# Fitting a nanobody to a DUF1573 domain

How can a binder cover hydrophobic side chains when charged ones lie right beside them? That is the problem at this site on a DUF1573 domain-containing protein from Pedobacter, where valine, leucine and isoleucine share a surface of strands with lysine and glutamate. All structures and outcomes here come from computer prediction, with nothing measured in an assay.

Target: MKNKFIYFALLSLIYYSCKPIRKPILNVNHLVYDFKSIGKQDSVAGEFLIRNSGNDDLIIENIAPSCSCTIIGFEKKAIPPGKSALVKFVYKPVPAYDTGKVLKEIVLQANTEERLYVLKIIGSVY

Starting nanobody: EVQLVESGGGLVQAGESLRLSCAASGSTSSIGVTGWYRQPPGKQREGVAAILSNGATIYAESVKGRFAISKANAKNTVYLQMNSLRPEDTAVYYCKVWGEIGDYWGQGTQVTVSS

Positions are numbered sequentially along each chain, without an antibody numbering scheme. Each candidate mutates the template, the best nanobody so far, and is compared with it.

## The CDR loops against the target's strands

Is a candidate with Y to N at position 59 and G to T at position 99 worth pursuing for binding?

Result: Yes, it is predicted to bind better, and it becomes the template. Both positions keep their backbone hydrogen bonds, 59 to target Q109 and 99 to target K120. Binder E100 gains packing on target I122, while binder Y37 and Q44 lose contacts with target E114 and E113. Neither mutation can be credited alone.

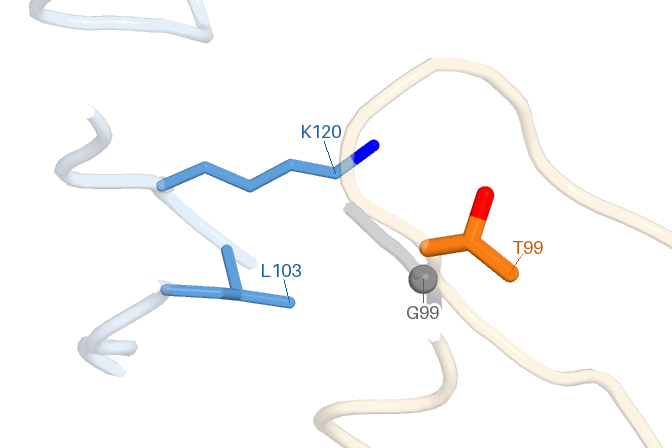
G to T at position 99 beside target L103 and K120, with the old side chain gray, the new one orange and target residues blue. Dashes in these pictures mark polar contacts in a single prediction; the description keeps to bonds found in a majority of the models.

Do G to M at position 32, L to R at 52, I to Q at 58 and D to E at 103 upgrade the template?

Result: No, they are a large predicted downgrade. No reliable binding arrangement emerges. In the template, L52 covers target A64, P65, S66 and V107, and I58 covers target N62, V107 and Q109. Polar replacements may suit this partly hydrophobic patch poorly, though the other mutations could contribute.

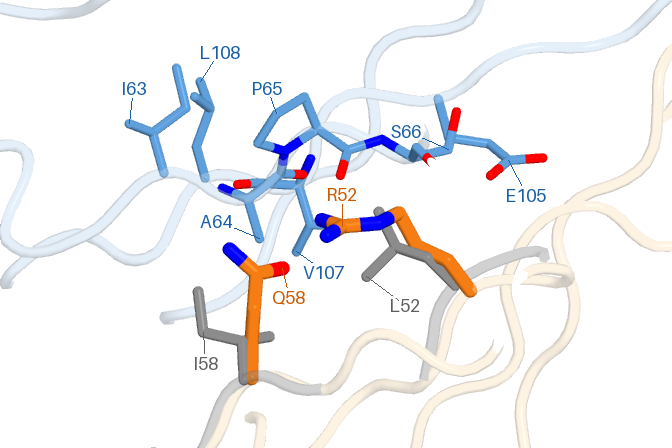
L to R at 52 and I to Q at 58, overlaid on the template's pose near target A64, S66 and V107.

Is complex formation favored by G to R at position 32 with E to D at 100?

Result: It is strongly disfavored in the prediction. R32 reaches target L103 and forms a salt bridge with target E105, both of which glycine only grazed. But the shorter D100 loses target K101 and I122, and binder W98 and D103 let go of target K120. The new salt bridge apparently cannot repay these losses.

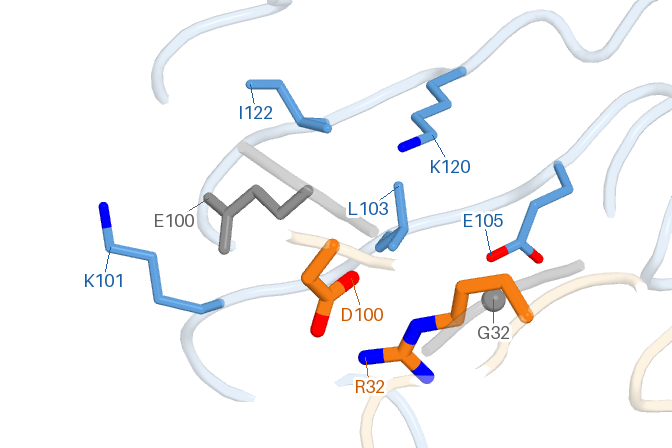
E to D at 100 and G to R at 32, with target K101, E105, K120 and I122.

Is I to L at position 31 worth pursuing?

Result: No, predicted binding is weaker. Neither side chain touches the target steadily, yet binder E100 loses its packing on target I122. The effect may be indirect, through loop shape.

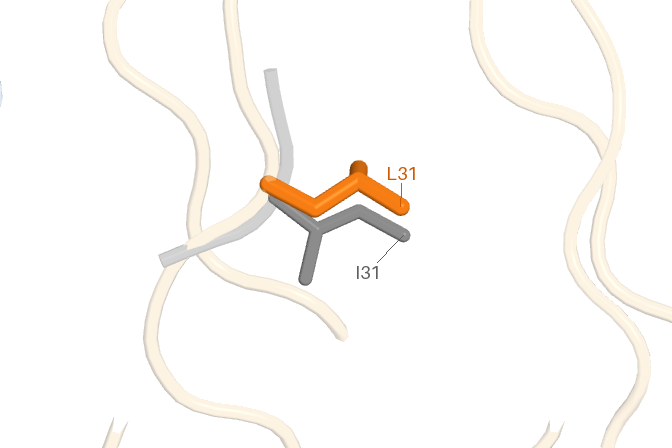
I to L at position 31, with no target residue close enough to draw.

Does T to E at position 99 improve on the template?

Result: No, it is a predicted downgrade. The backbone hydrogen bond to target K120 persists, so the contacts do not explain the decline.

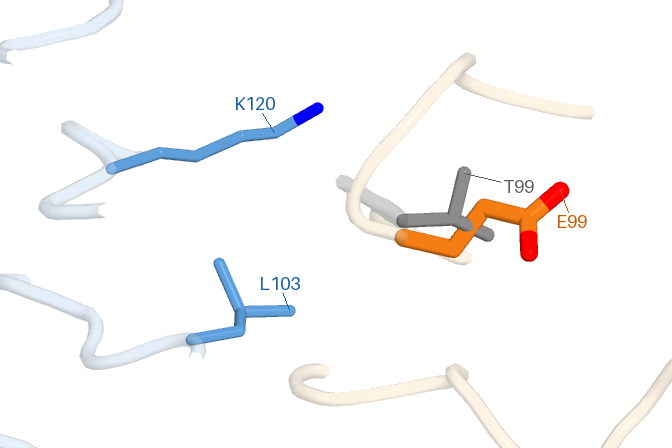
T to E at position 99 beside target L103 and K120.

## The surface around target V107

Do V to K at position 33 and I to S at 58 favor the complex?

Result: They are predicted to disfavor it strongly. The model cannot place this candidate with confidence. Binder V33 and I58 both rest on target V107, so the pair removes hydrophobic cover from the same residue.

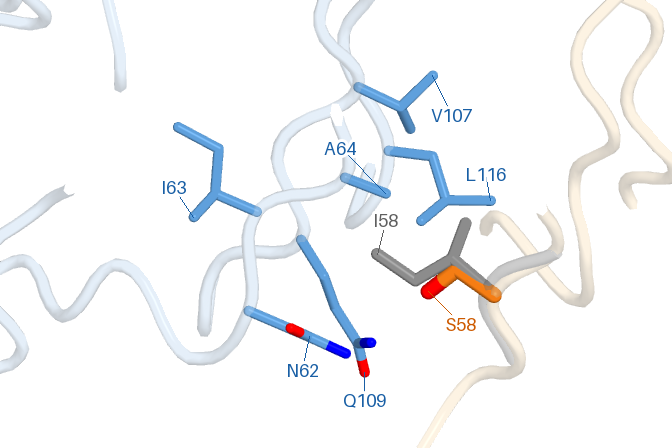
I to S at position 58, overlaid on the template's pose near target N62, V107 and Q109.

Is V to K at position 33 worth pursuing alone?

Result: No, it is predicted to bind far worse. This mutation is enough to leave the placement uncertain. Valine packs against target E105, V107 and V118. Lysine might pair with the glutamate, but crowding a long, charged side chain against the valines probably costs more.

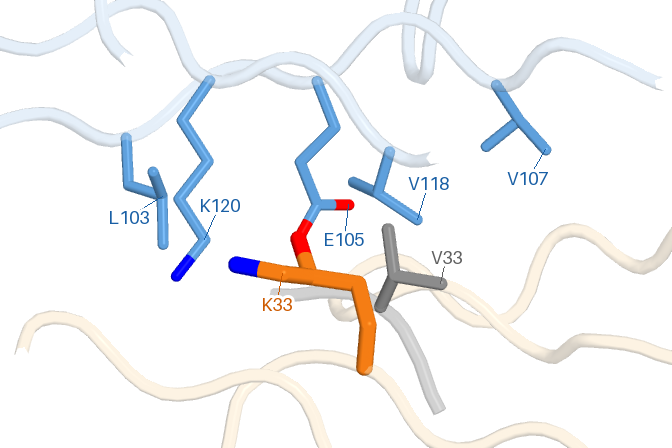
V to K at position 33 with target E105, V107 and V118.

## Across CDR1, CDR2 and CDR3

Are G to P at position 32 and D to S at 103 an upgrade?

Result: No, the predicted decline is large. P32 gains packing on target L103 and E105, but S103 cannot keep aspartate's salt bridge to target K120. Binder W98 also loses K120, E100 loses target I122, and G47 loses its backbone bond to target E114, despite other new contacts there. Again, a larger residue at 32 accompanies a loosened CDR3, though neither mutation is isolated.

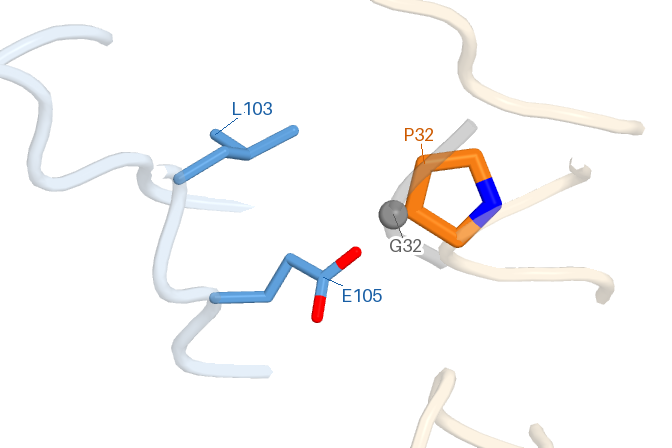
G to P at position 32 beside target L103 and E105.

Is the complex favored by S to D at position 53, N to Y at 54, W to M at 98 and D to Y at 103?

Result: The model strongly disfavors it. No dependable pose appears. The mutations put an acid near target E105, replace a hydrogen-bond partner of target S66, and remove both the ring and the charge that meet target K120. Any could matter.

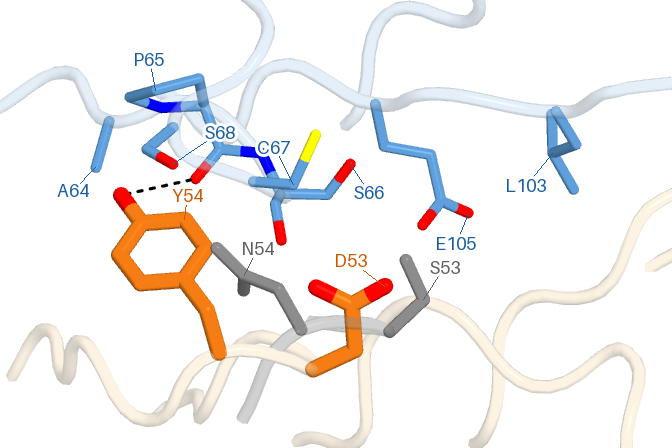
N to Y at 54 and S to D at 53, with target S66, C67 and E105.

Is a candidate with A to L at position 50, N to H at 54, I to N at 58 and W to K at 98 worth pursuing?

Result: No, expected binding is far worse. Its position on the target is unresolved. Leucine may crowd target V107 and L116, N58 gives up hydrophobic cover, and K98 would face the like charge of target K120.

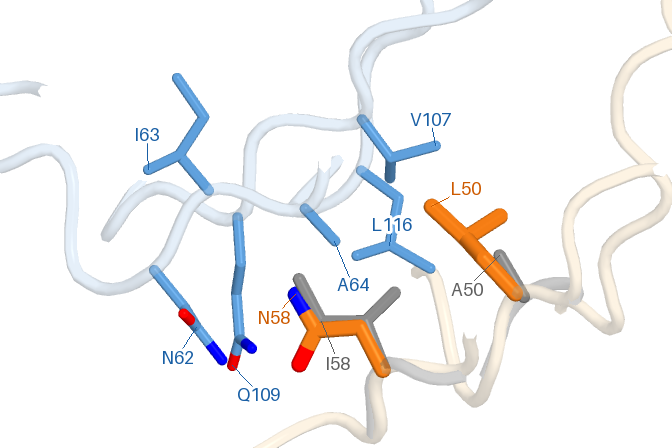
I to N at 58 and A to L at 50, overlaid on the template's pose near target V107, Q109 and L116.

Does N to Y at position 54 upgrade the template by itself?

Result: No, it is a predicted downgrade. Asparagine packs on target S66 and hydrogen-bonds to its backbone, whereas tyrosine rests on target C67. This loop seems to suit the smaller polar group.

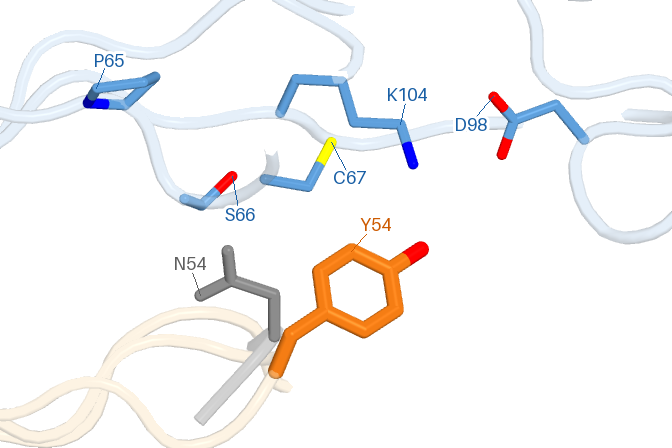
N to Y at position 54 beside target S66 and C67.

## CDR3 and its neighbors near target K101 and I122

Does E to Y at position 100 favor complex formation?

Result: Yes, the prediction favors it, and Y100 joins the template. Glutamate formed a salt bridge with target K101 and packed on I122. Tyrosine packs on target K101, V102 and I122. Lysine has a long hydrocarbon stem, and a broad ring covering it and its neighbors may be worth more than an exposed charge pair.

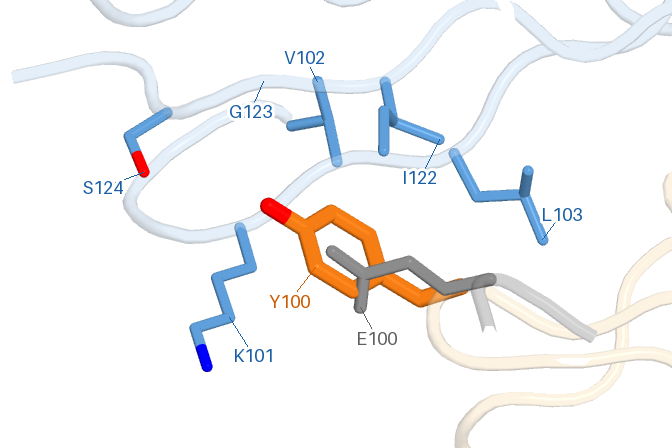
E to Y at position 100 with target K101, V102 and I122.

Are S to P at position 53, W to Y at 98, I to E at 101 and G to D at 102 worth pursuing together?

Result: Yes, predicted binding improves, and all four enter the template. P53 packs on target S66, which serine only brushed, and Y98 keeps tryptophan's contacts with target V118 and K120. E101 forms a salt bridge with target K101 where isoleucine had no steady contact, while D102 remains marginal. Binder Q44 gains hydrogen bonds to target E113 and E114, though V33 loses target V118. The credit belongs to the set.

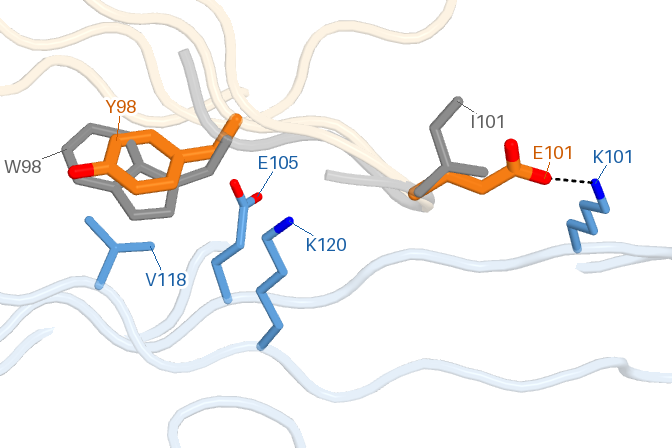
W to Y at 98 and I to E at 101, with target K101, V118 and K120.

Are N to Y at position 59 and E to G at 101 an upgrade?

Result: No, they are a predicted sideways move, and the template stays. Either residue at 59 only skims target Q109. G101 trades the salt bridge to target K101 for a backbone hydrogen bond to target K120, suggesting that this bridge is replaceable.

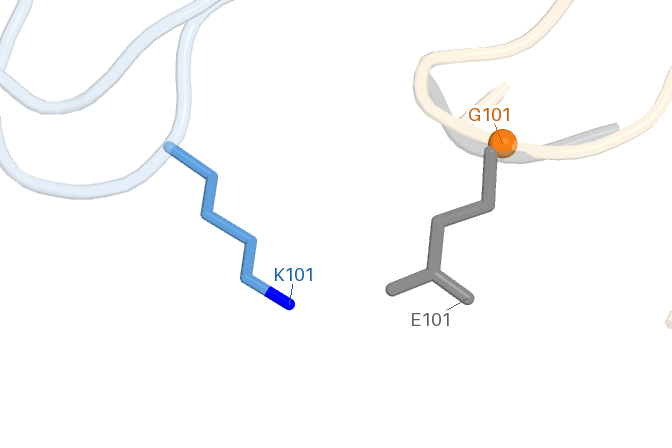
E to G at position 101 beside target K101.

Is the complex favored by A to T at position 50 with Y to F at 100?

Result: It is disfavored in the model. F100 keeps tyrosine's contacts, and T50, like alanine, scarcely reaches target V107 and L116. Elsewhere, binder N54, I58 and Y98 lose packing on target S66, N62 and K120, respectively.

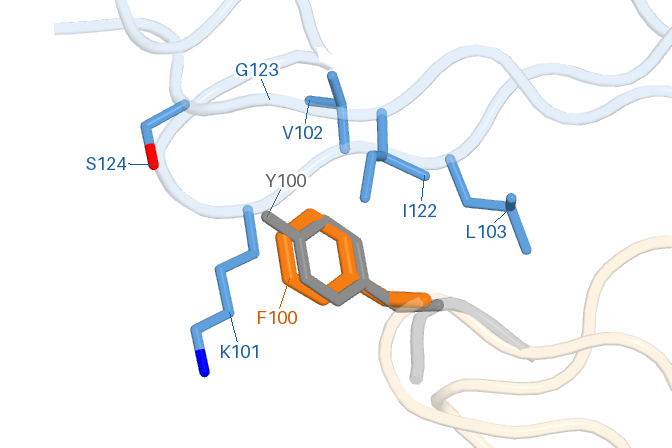
Y to F at position 100 with target K101, V102, I122 and G123.

Is Y to F at position 100 worth pursuing alone?

Result: Not for binding, which is predicted to be about the same, so Y100 stays. Both rings pack on target K101, V102, I122 and G123, so the hydroxyl appears dispensable. This points to threonine at 50 as the previous candidate's likely liability.

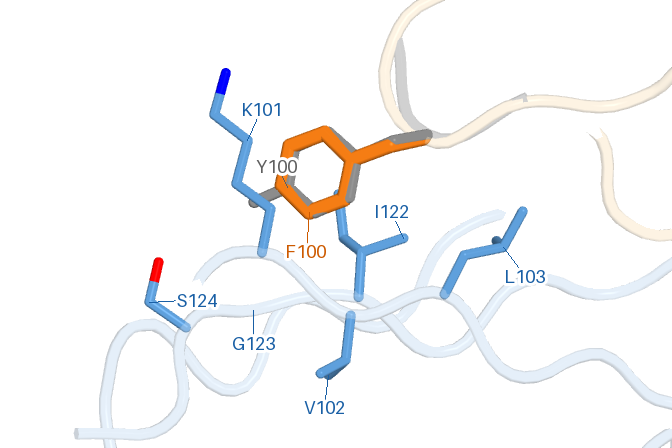
The lone Y to F mutation at position 100, with target K101, V102, I122 and G123.

Do A to P at position 50, P to A at 53, Y to M at 100 and D to Y at 102 upgrade the template?

Result: No, they are a predicted downgrade. P50 gains packing on target V107 and L116, but A53 loses target S66, M100 misses target G123, and Y102 adds little. Binder V33 and L52 also lose target V107 and A64, respectively. The decline cannot be assigned to one mutation.

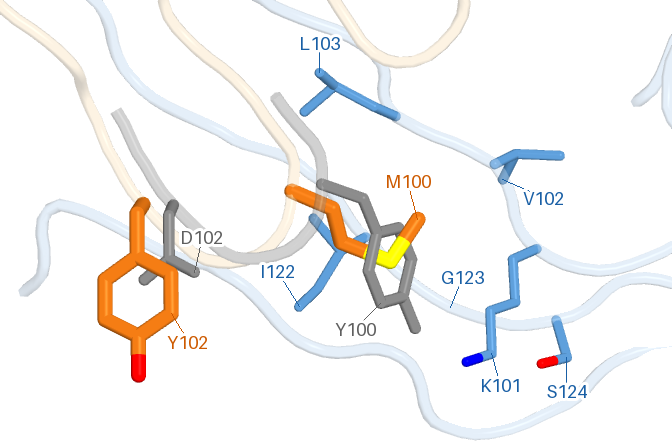
Y to M at 100 and D to Y at 102, with target K101, V102 and I122.

## What this target wants

The best design carries P53, N59, Y98, T99, Y100, E101 and D102. It is predicted to bind far better than the start, with a confidently modelled interface.

Final nanobody: EVQLVESGGGLVQAGESLRLSCAASGSTSSIGVTGWYRQPPGKQREGVAAILPNGATINAESVKGRFAISKANAKNTVYLQMNSLRPEDTAVYYCKVYTYEDDYWGQGTQVTVSS

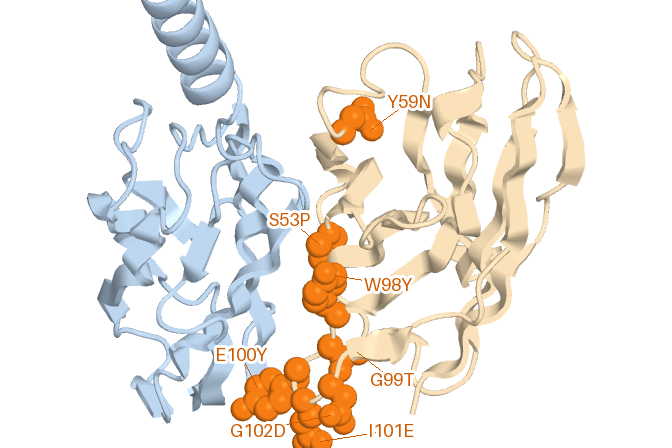
The final complex, with the target pale blue, the binder pale orange and side chains that differ from the start as orange spheres.

The predictions favor hydrophobic side chains at binder positions 33, 52 and 58 around target V107, with P53 and the small, polar N54 against target S66. In CDR3 they favor a ring at 100, tyrosine or phenylalanine, over target K101, V102 and I122. Target K120 is met by an aromatic residue at 98, the backbone of 99 and an aspartate at 103. Framework Q44 and G47 hold the target's E113 and E114 loop.

The predictions argue against lysine at 33, tyrosine at 54, glutamate at 99 and leucine at 31. Less certainly, since these mutations came in groups, they favor keeping 32 and 50 small, avoiding polar residues at 52 and 58, and preserving the salt bridge from binder D103 to target K120.